Side-chain replacements in a nanobody directed at a CDI immunity protein

A loop phenylalanine, approached by the framework, CDR2 and CDR3 of the starting nanobody alike, marked the site on the target, a CDI immunity protein domain-containing protein. The rest of the site was rich in aromatic and acidic residues.

Target sequence: MTAQEMFESMGFKKDKFDYFGLDRFIYKKPIVYEEEYLYTFVVLFDKEQKITTVYHDEYSENYDLCYDEPPAVDMELLKAINQQCKELGWM

Starting nanobody (VHH, 121 residues): QWQLVESGGGLVQAGGSLRLSCTASGFTFSRRANGWYRQTAGNEREWVALITTAGITYYADSVKGRFTISRDNAKNTVYLQMNSLKPEDTAVYYCTAGRQLELGDEDKLYWGQGTPVTVSS

Predicted starting complex, target first:
Amino acid sequence: MTAQEMFESMGFKKDKFDYFGLDRFIYKKPIVYEEEYLYTFVVLFDKEQKITTVYHDEYSENYDLCYDEPPAVDMELLKAINQQCKELGWM
Amino acid sequence: QWQLVESGGGLVQAGGSLRLSCTASGFTFSRRANGWYRQTAGNEREWVALITTAGITYYADSVKGRFTISRDNAKNTVYLQMNSLKPEDTAVYYCTAGRQLELGDEDKLYWGQGTPVTVSS
């Protein structure tokens, strides 16, 4: 199972994040609570620095002030991240 | 409602240094990515540096190793330390703020007024 298939099974979409010519890509997933969009959960892979960043972005206008928890990485997400690092040759 | 105000520009000789500052008023920088752009006369604005919400930094190749972007969230201020300046660095420098996923769309960024920097030989 490819990393992309693992991320997509969890509701993420792969997207380019190569603005400014930087060698990066993301998986992003909208987070919805009671049918209301809150923010986007993002997993970013920086191929130049060989790092992965996990963060929330695109907060809804009505929700920006209410959410302060850092993003969590459960075991399913960790497995997908590890598979992506393997495919990139980082491990 | 909120503004970005740059300062620290001016005239400097080649090989010198300047530190640009950009302060937000009205809202905090938290949960925003910040960047610096520059524009020379007759050209499109070009990206210079970016600091993400998590504090990860990125630089255009033309300034890598010479410029450093940093942020002090308590002061709502982003900085650009410019070292080893060259005449080619002469431009009006703009700071920006925006959502990290929207950085490639200049229309969705918040922009300062710009601060001119002149590097003489």

All structures and effects on binding were computed predictions, not measurements. Numbering runs sequentially along each chain and follows no antibody scheme. Each step made replacements in the best binder so far, termed the baseline.

In step 1, the Glu102Lys+Gly104Leu variant was predicted to bind worse than the starting design. In the binder's CDR3, Glu102 had made no consistent contact and Gly104 had only grazed target Tyr19. The variant could not be placed reliably, and those sparse contacts did not explain the loss.

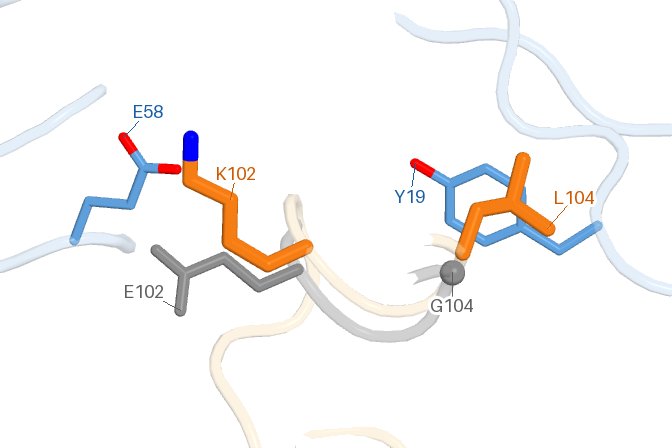
Glu102Lys+Gly104Leu near target Tyr19 and Glu58, with old side chains in gray, new ones in orange and target residues in blue. Dashes in these pictures mark polar contacts in a single prediction; only those that persist from model to model count as bonds in the text.

Between the baseline and Arg31Ile+Tyr58Gly+Leu101Tyr in step 2, the better predicted binder was the baseline. Binder Arg31 had lain against target Tyr59, binder Tyr58 against target Leu22, Arg24 and Asp46, and binder Leu101 against target Phe17, Val42, Asp57 and Glu58. With all three CDRs altered and no dependable model of the complex, no single replacement could be blamed.

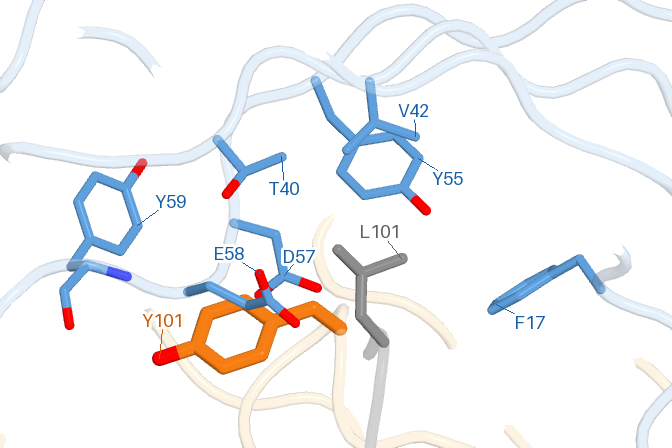
Leu101Tyr laid onto the earlier pose, with target Phe17, Val42, Asp57 and Glu58.

Step 3 made Tyr58Arg alone, which tended to worsen predicted binding. This CDR2 tyrosine had rested against target Leu22 and Arg24 and hydrogen-bonded to target Asp46. Arginine could in principle pair with that aspartate, but it lacks the ring and would bring a positive charge near target Arg24. This explanation remained an inference, since the variant's placement was uncertain.

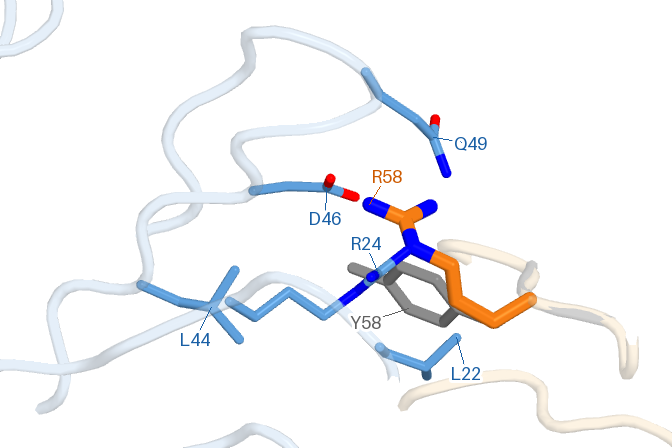
Tyr58Arg laid onto the earlier pose, with target Leu22, Arg24 and Asp46.

In step 4, Tyr58Arg+Arg99Asn reduced modelled target engagement relative to the baseline. Besides the tyrosine, it removed a CDR3 arginine that had lain along target Glu58 and hydrogen-bonded to the backbone of target Tyr59. No reliable arrangement emerged, and the shorter asparagine evidently did not rescue Tyr58Arg.

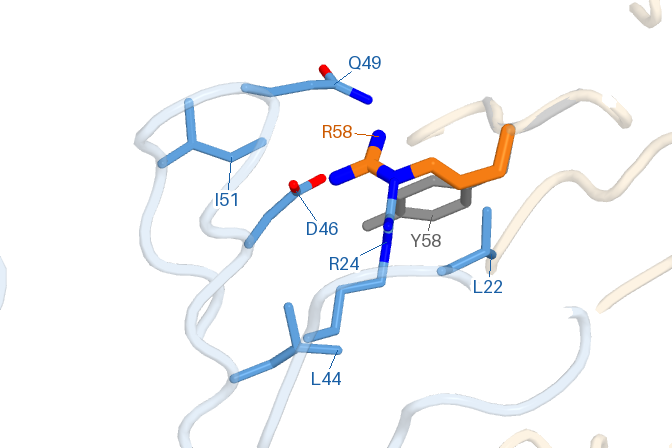
Tyr58Arg from the double variant laid onto the earlier pose, with target Leu22, Arg24, Asp46 and Ile51.

With Glu102His+Leu103Ile in step 5, the binder ranked above the baseline in predicted binding. Binder His102 hydrogen-bonded to target Glu58, where the glutamate had found no lasting partner, and binder Ile103 reached target Phe17 while keeping the leucine's contact with target Phe20. Elsewhere, binder Arg31 gained a salt bridge to target Asp64, and binder Gln100 left target Phe17. Removing an acid near an acid and reshaping the hydrophobic contact could each have helped. Both replacements were carried forward.

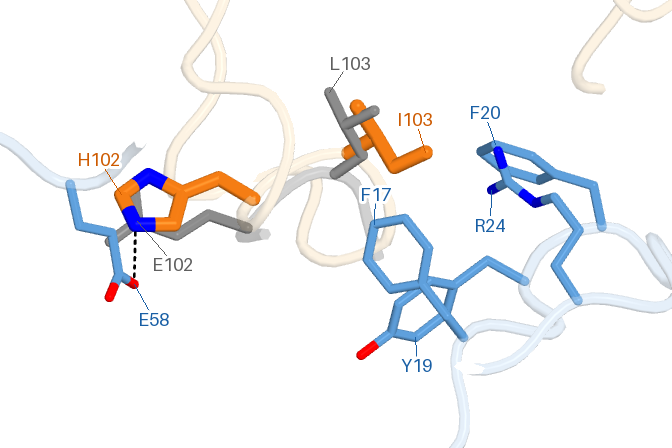
Glu102His+Leu103Ile with target Phe17, Phe20 and Glu58.

In step 6, the Leu50Asp+Ile56Leu+Tyr58Lys variant was predicted to bind far worse. In the binder's CDR2, Leu50 had brushed target Arg24, Ile56 had met target Ile51, and Tyr58 had hydrogen-bonded to target Arg24 and Asp46. Introducing charges and removing the ring plausibly disrupted this patch, although the new contacts could not be established.

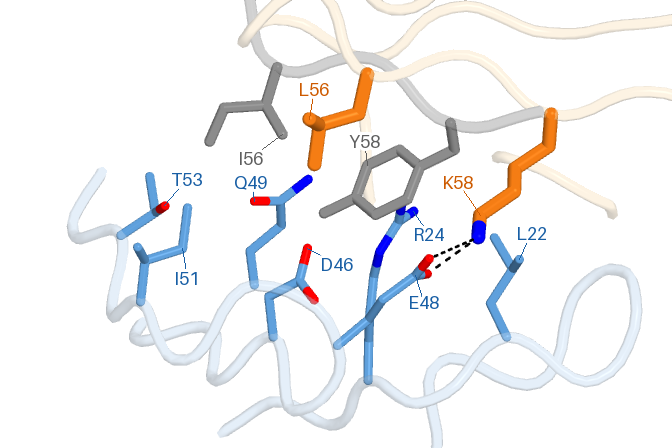
Ile56Leu+Tyr58Lys with target Leu22, Arg24, Asp46 and Ile51.

Between the baseline and Arg31Lys+His102Asp+Ile103Leu in step 7, the prediction favored the baseline. Binder Asp102 set a negative charge beside target Glu58 in place of a hydrogen bond, and binder Leu103 lost target Phe17 and only skimmed target Phe20. In CDR1, Lys31 formed a salt bridge with target Asp68, whereas the arginine had paired with target Asp64. Charge repulsion and looser packing were both plausible causes.

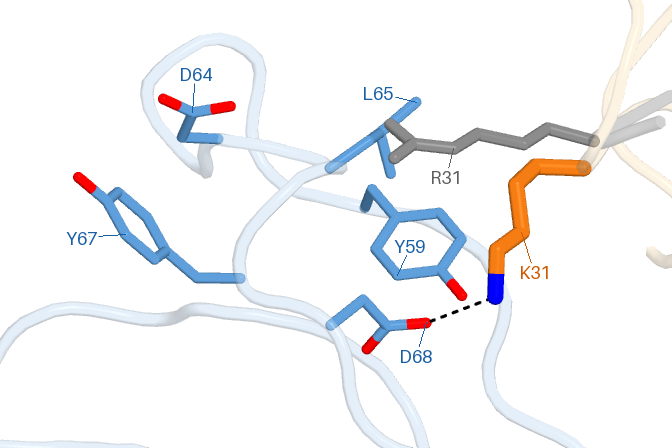
Arg31Lys with target Tyr59, Asp64, Leu65 and Asp68.

Step 8 made Thr57Leu+Arg99Tyr+Asp107Lys, which greatly improved predicted binding. Binder Tyr99 lay across target Asp57, Glu58 and Tyr59, giving up the arginine's backbone hydrogen bond to target Tyr59 and its salt bridge to target Asp64. Binder Leu57 kept a backbone hydrogen bond to target Gln49, binder Lys107 had no regular partner, and binder Arg31 shifted from target Asp64 to target Tyr59. The new ring was a likely contributor, though this step did not isolate it. All three replacements entered the baseline.

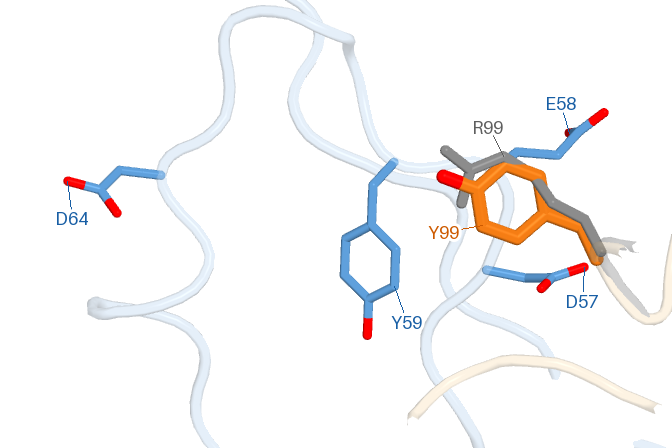
Arg99Tyr with target Asp57, Glu58, Tyr59 and Asp64.

In step 9, Ile56Leu+Tyr99Arg+Gly104Ser sharply reduced modelled engagement. It removed the new ring, changed the branching of the side chain facing target Ile51, and replaced the glycine beside target Tyr19. The variant had no trustworthy placement, and these effects could not be separated.

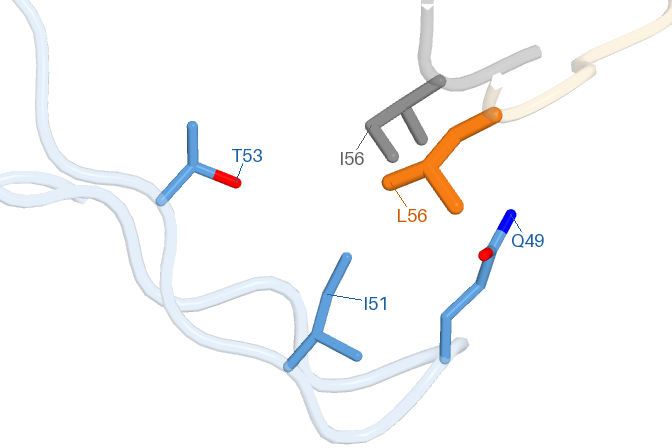
Ile56Leu with target Gln49, Ile51 and Thr53.

With Leu101Asn+Ile103Leu in step 10, the binder was expected to rank far below the baseline. Binder Leu101 had sat among target Phe17, Thr40, Val42, Asp57 and Glu58, its backbone hydrogen-bonded to that aspartate. In an altered pose, the asparagine met only target Tyr55, and binder Leu103 retained target Phe20 but not Phe17. A small polar amide probably suited this partly hydrophobic pocket poorly, though either replacement may have contributed.

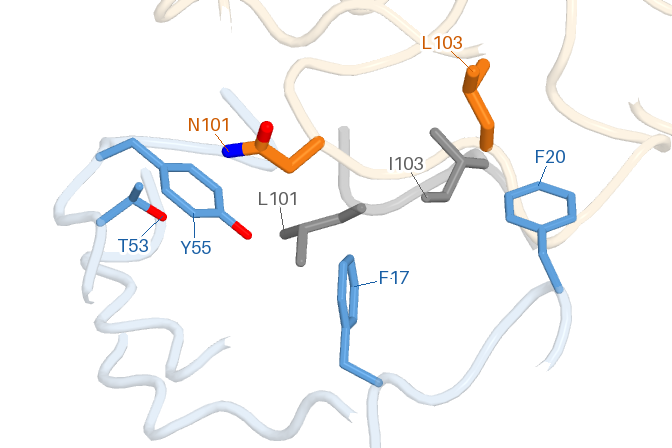
Leu101Asn+Ile103Leu with target Phe17, Phe20 and Tyr55, the old binder laid onto the new pose.

In step 11, the Tyr99Ile variant was predicted to bind far worse. Isoleucine still touched target Glu58 but no longer reached target Asp57 or Tyr59, and binder Ile103 lost target Phe17. Contacts gained by binder Tyr37 and Gln100 did not compensate. Hydrophobic character alone thus appeared insufficient without the reach of the flat ring.

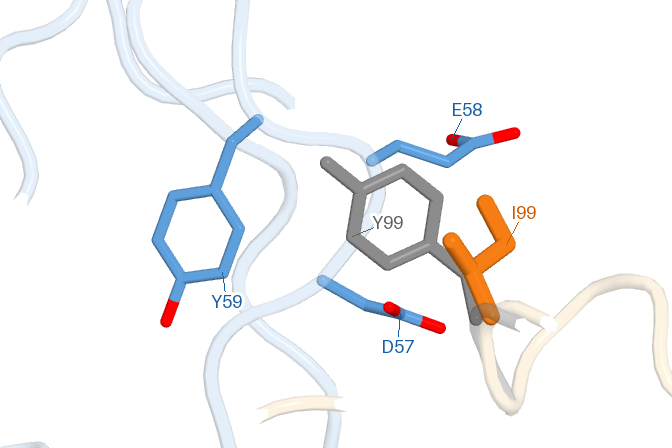
Tyr99Ile with target Asp57, Glu58 and Tyr59.

Between the baseline and Leu101Ile in step 12, the baseline was by far the better predicted binder. The isoleucine kept the backbone hydrogen bond to target Asp57 but exchanged target Phe17, Thr40 and Val42 for target Ile26 and Lys28. Binder Ile103 also lost target Phe17. Because leucine and isoleucine differ only in branching, the pocket seemed to select for shape.

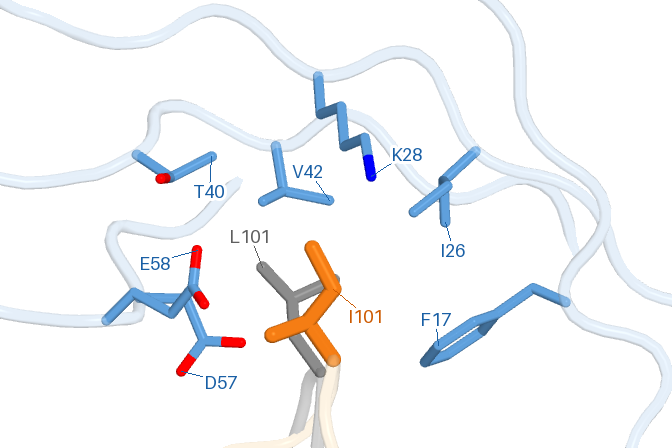
Leu101Ile with target Phe17, Ile26, Lys28, Thr40 and Val42.

Step 13 made Tyr99Arg alone, which greatly worsened predicted binding. Arginine regained its hydrogen bond to the backbone of target Tyr59 but did not cover target Asp57, and binder His102 lost its hold on target Glu58. This reversion isolated the value of the tyrosine introduced in step 8. Even on an acidic stretch, broad ring contact apparently outweighed a complementary charge.

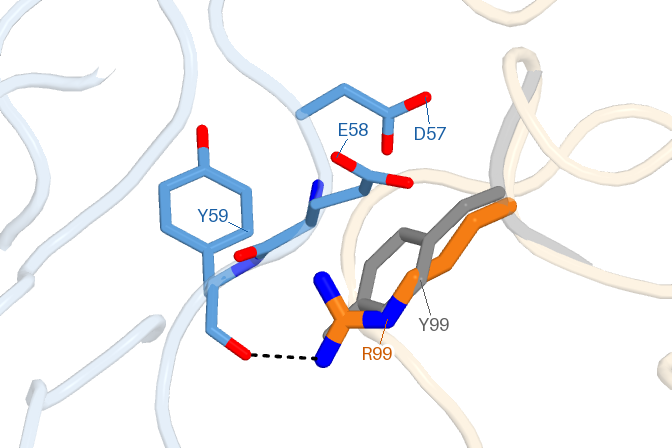
Tyr99Arg with target Asp57, Glu58 and Tyr59.

In step 14, Leu101Glu+Glu106Pro reduced computed engagement. Binder Glu101 kept the backbone hydrogen bond and formed a salt bridge with target Lys28, but it left target Phe17, Thr40 and Val42 and approached the like charges of target Asp15 and Glu58. Lost packing and repulsion probably outweighed the new ion pair. Binder position 106 had no stable contact before or after, although proline could have affected the loop's shape.

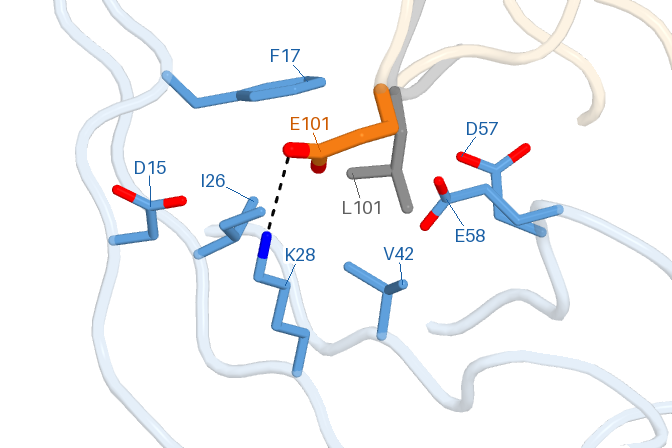
Leu101Glu with target Asp15, Phe17, Lys28 and Glu58.

With Tyr99Glu in step 15, the binder ranked far below the baseline in predicted binding. The glutamate touched target Glu58 and hydrogen-bonded to its backbone, but it lost target Tyr59 and sat close to target Asp57. Repulsion between the acids likely added to the cost of removing the ring.

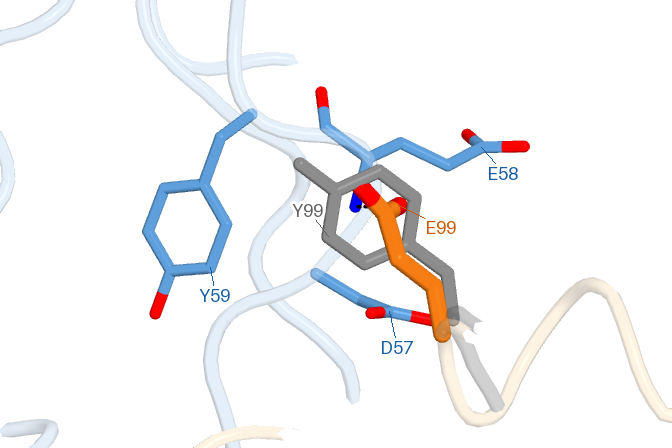
Tyr99Glu with target Asp57, Glu58 and Tyr59.

In step 16, the Leu57Arg variant was predicted to bind better. This CDR2 position lost its backbone hydrogen bond to target Gln49 and kept only a glancing contact, so local interactions did not explain the gain. In the binder's CDR1, Thr28 and Arg31 gained hydrogen bonds to the backbone of target Asp64, and Arg31 also bonded to that of target Tyr63 while releasing target Asp68. Added positive charge may have suited the acidic target. The replacement was carried forward.

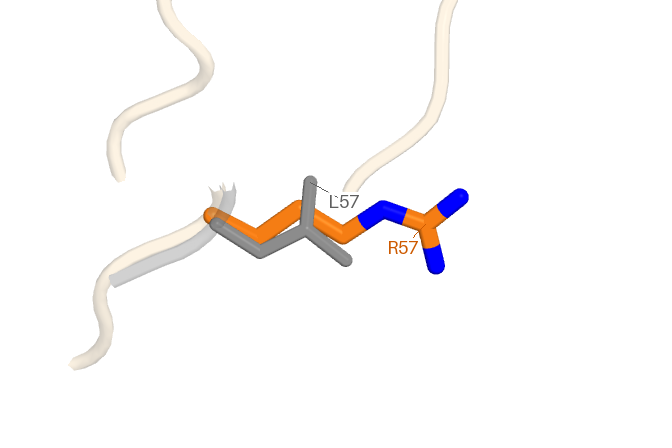
Leu57Arg, with no target residue near enough to be drawn.

Between the baseline and Thr28Gln+Gly104Trp in step 17, the prediction strongly favored the baseline. Binder Trp104 lay against target Phe17 and Tyr19, and binder Gln28 touched target Leu65 but lost the threonine's hydrogen bond. Binder Arg31 traded its bonds to the backbone of target Tyr63 and Asp64 for a salt bridge to target Asp68, and binder Arg32 lost its salt bridge to target Asp64. The added aromatic contact apparently did not offset the disturbed CDR1 network, whichever replacement disturbed it.

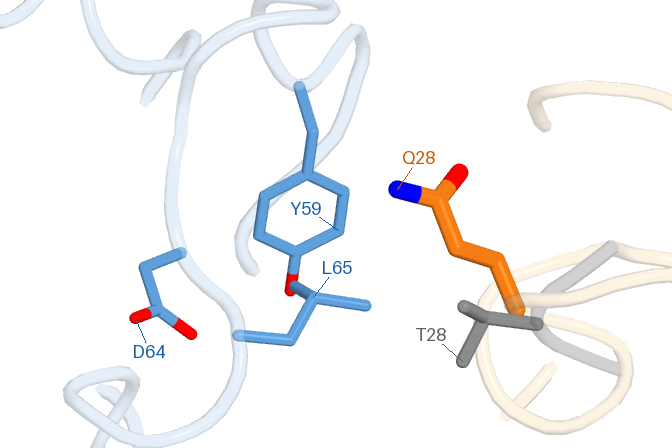
Thr28Gln with target Tyr59, Asp64 and Leu65.

The best design overall came from step 16 and carried Thr57Arg+Arg99Tyr+Glu102His+Leu103Ile+Asp107Lys relative to the start. It was predicted to bind far better than the starting nanobody, and its interface was modelled with confidence.

Final sequence: QWQLVESGGGLVQAGGSLRLSCTASGFTFSRRANGWYRQTAGNEREWVALITTAGIRYYADSVKGRFTISRDNAKNTVYLQMNSLKPEDTAVYYCTAGYQLHIGDEKKLYWGQGTPVTVSS

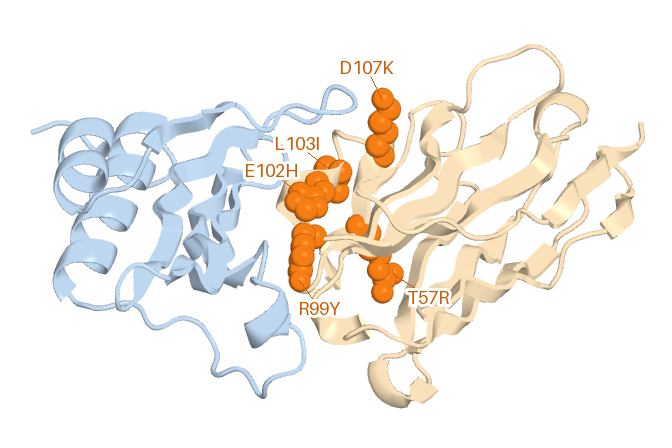
The whole final complex, with the target in pale blue, the binder in pale orange and side chains that differ from the start as orange spheres.

The predictions favored a CDR3 fitted closely to target Phe17 and the stretch from target Asp57 to Tyr59. The clearest preferences were for tyrosine at binder position 99, which surpassed arginine, isoleucine and glutamate, and for leucine at 101, where even isoleucine was costly. Histidine at 102, bonded to target Glu58, and isoleucine at 103, against the target's aromatic loop, were favored as a pair. The backbones of binder Gln100 and Leu101 held target Asp57.

Outside CDR3, the predictions favored binder Tyr58 against target Leu22, Arg24 and Asp46, and arginine over leucine at binder position 57. The best design also kept hydrophobic Trp47 and Ile56 against target Phe20 and Ile51, and polar Thr28, Arg31 and Arg32 around target Asp64, although none of these was tested alone. The changes to avoid were loss of the ring at binder position 58 or 99, a different shape at 101, and acids at 99, 101 or 102, close to the target's own carboxylates. Replacing binder Gly104 also accompanied poorer predicted binding each time, though always alongside other replacements.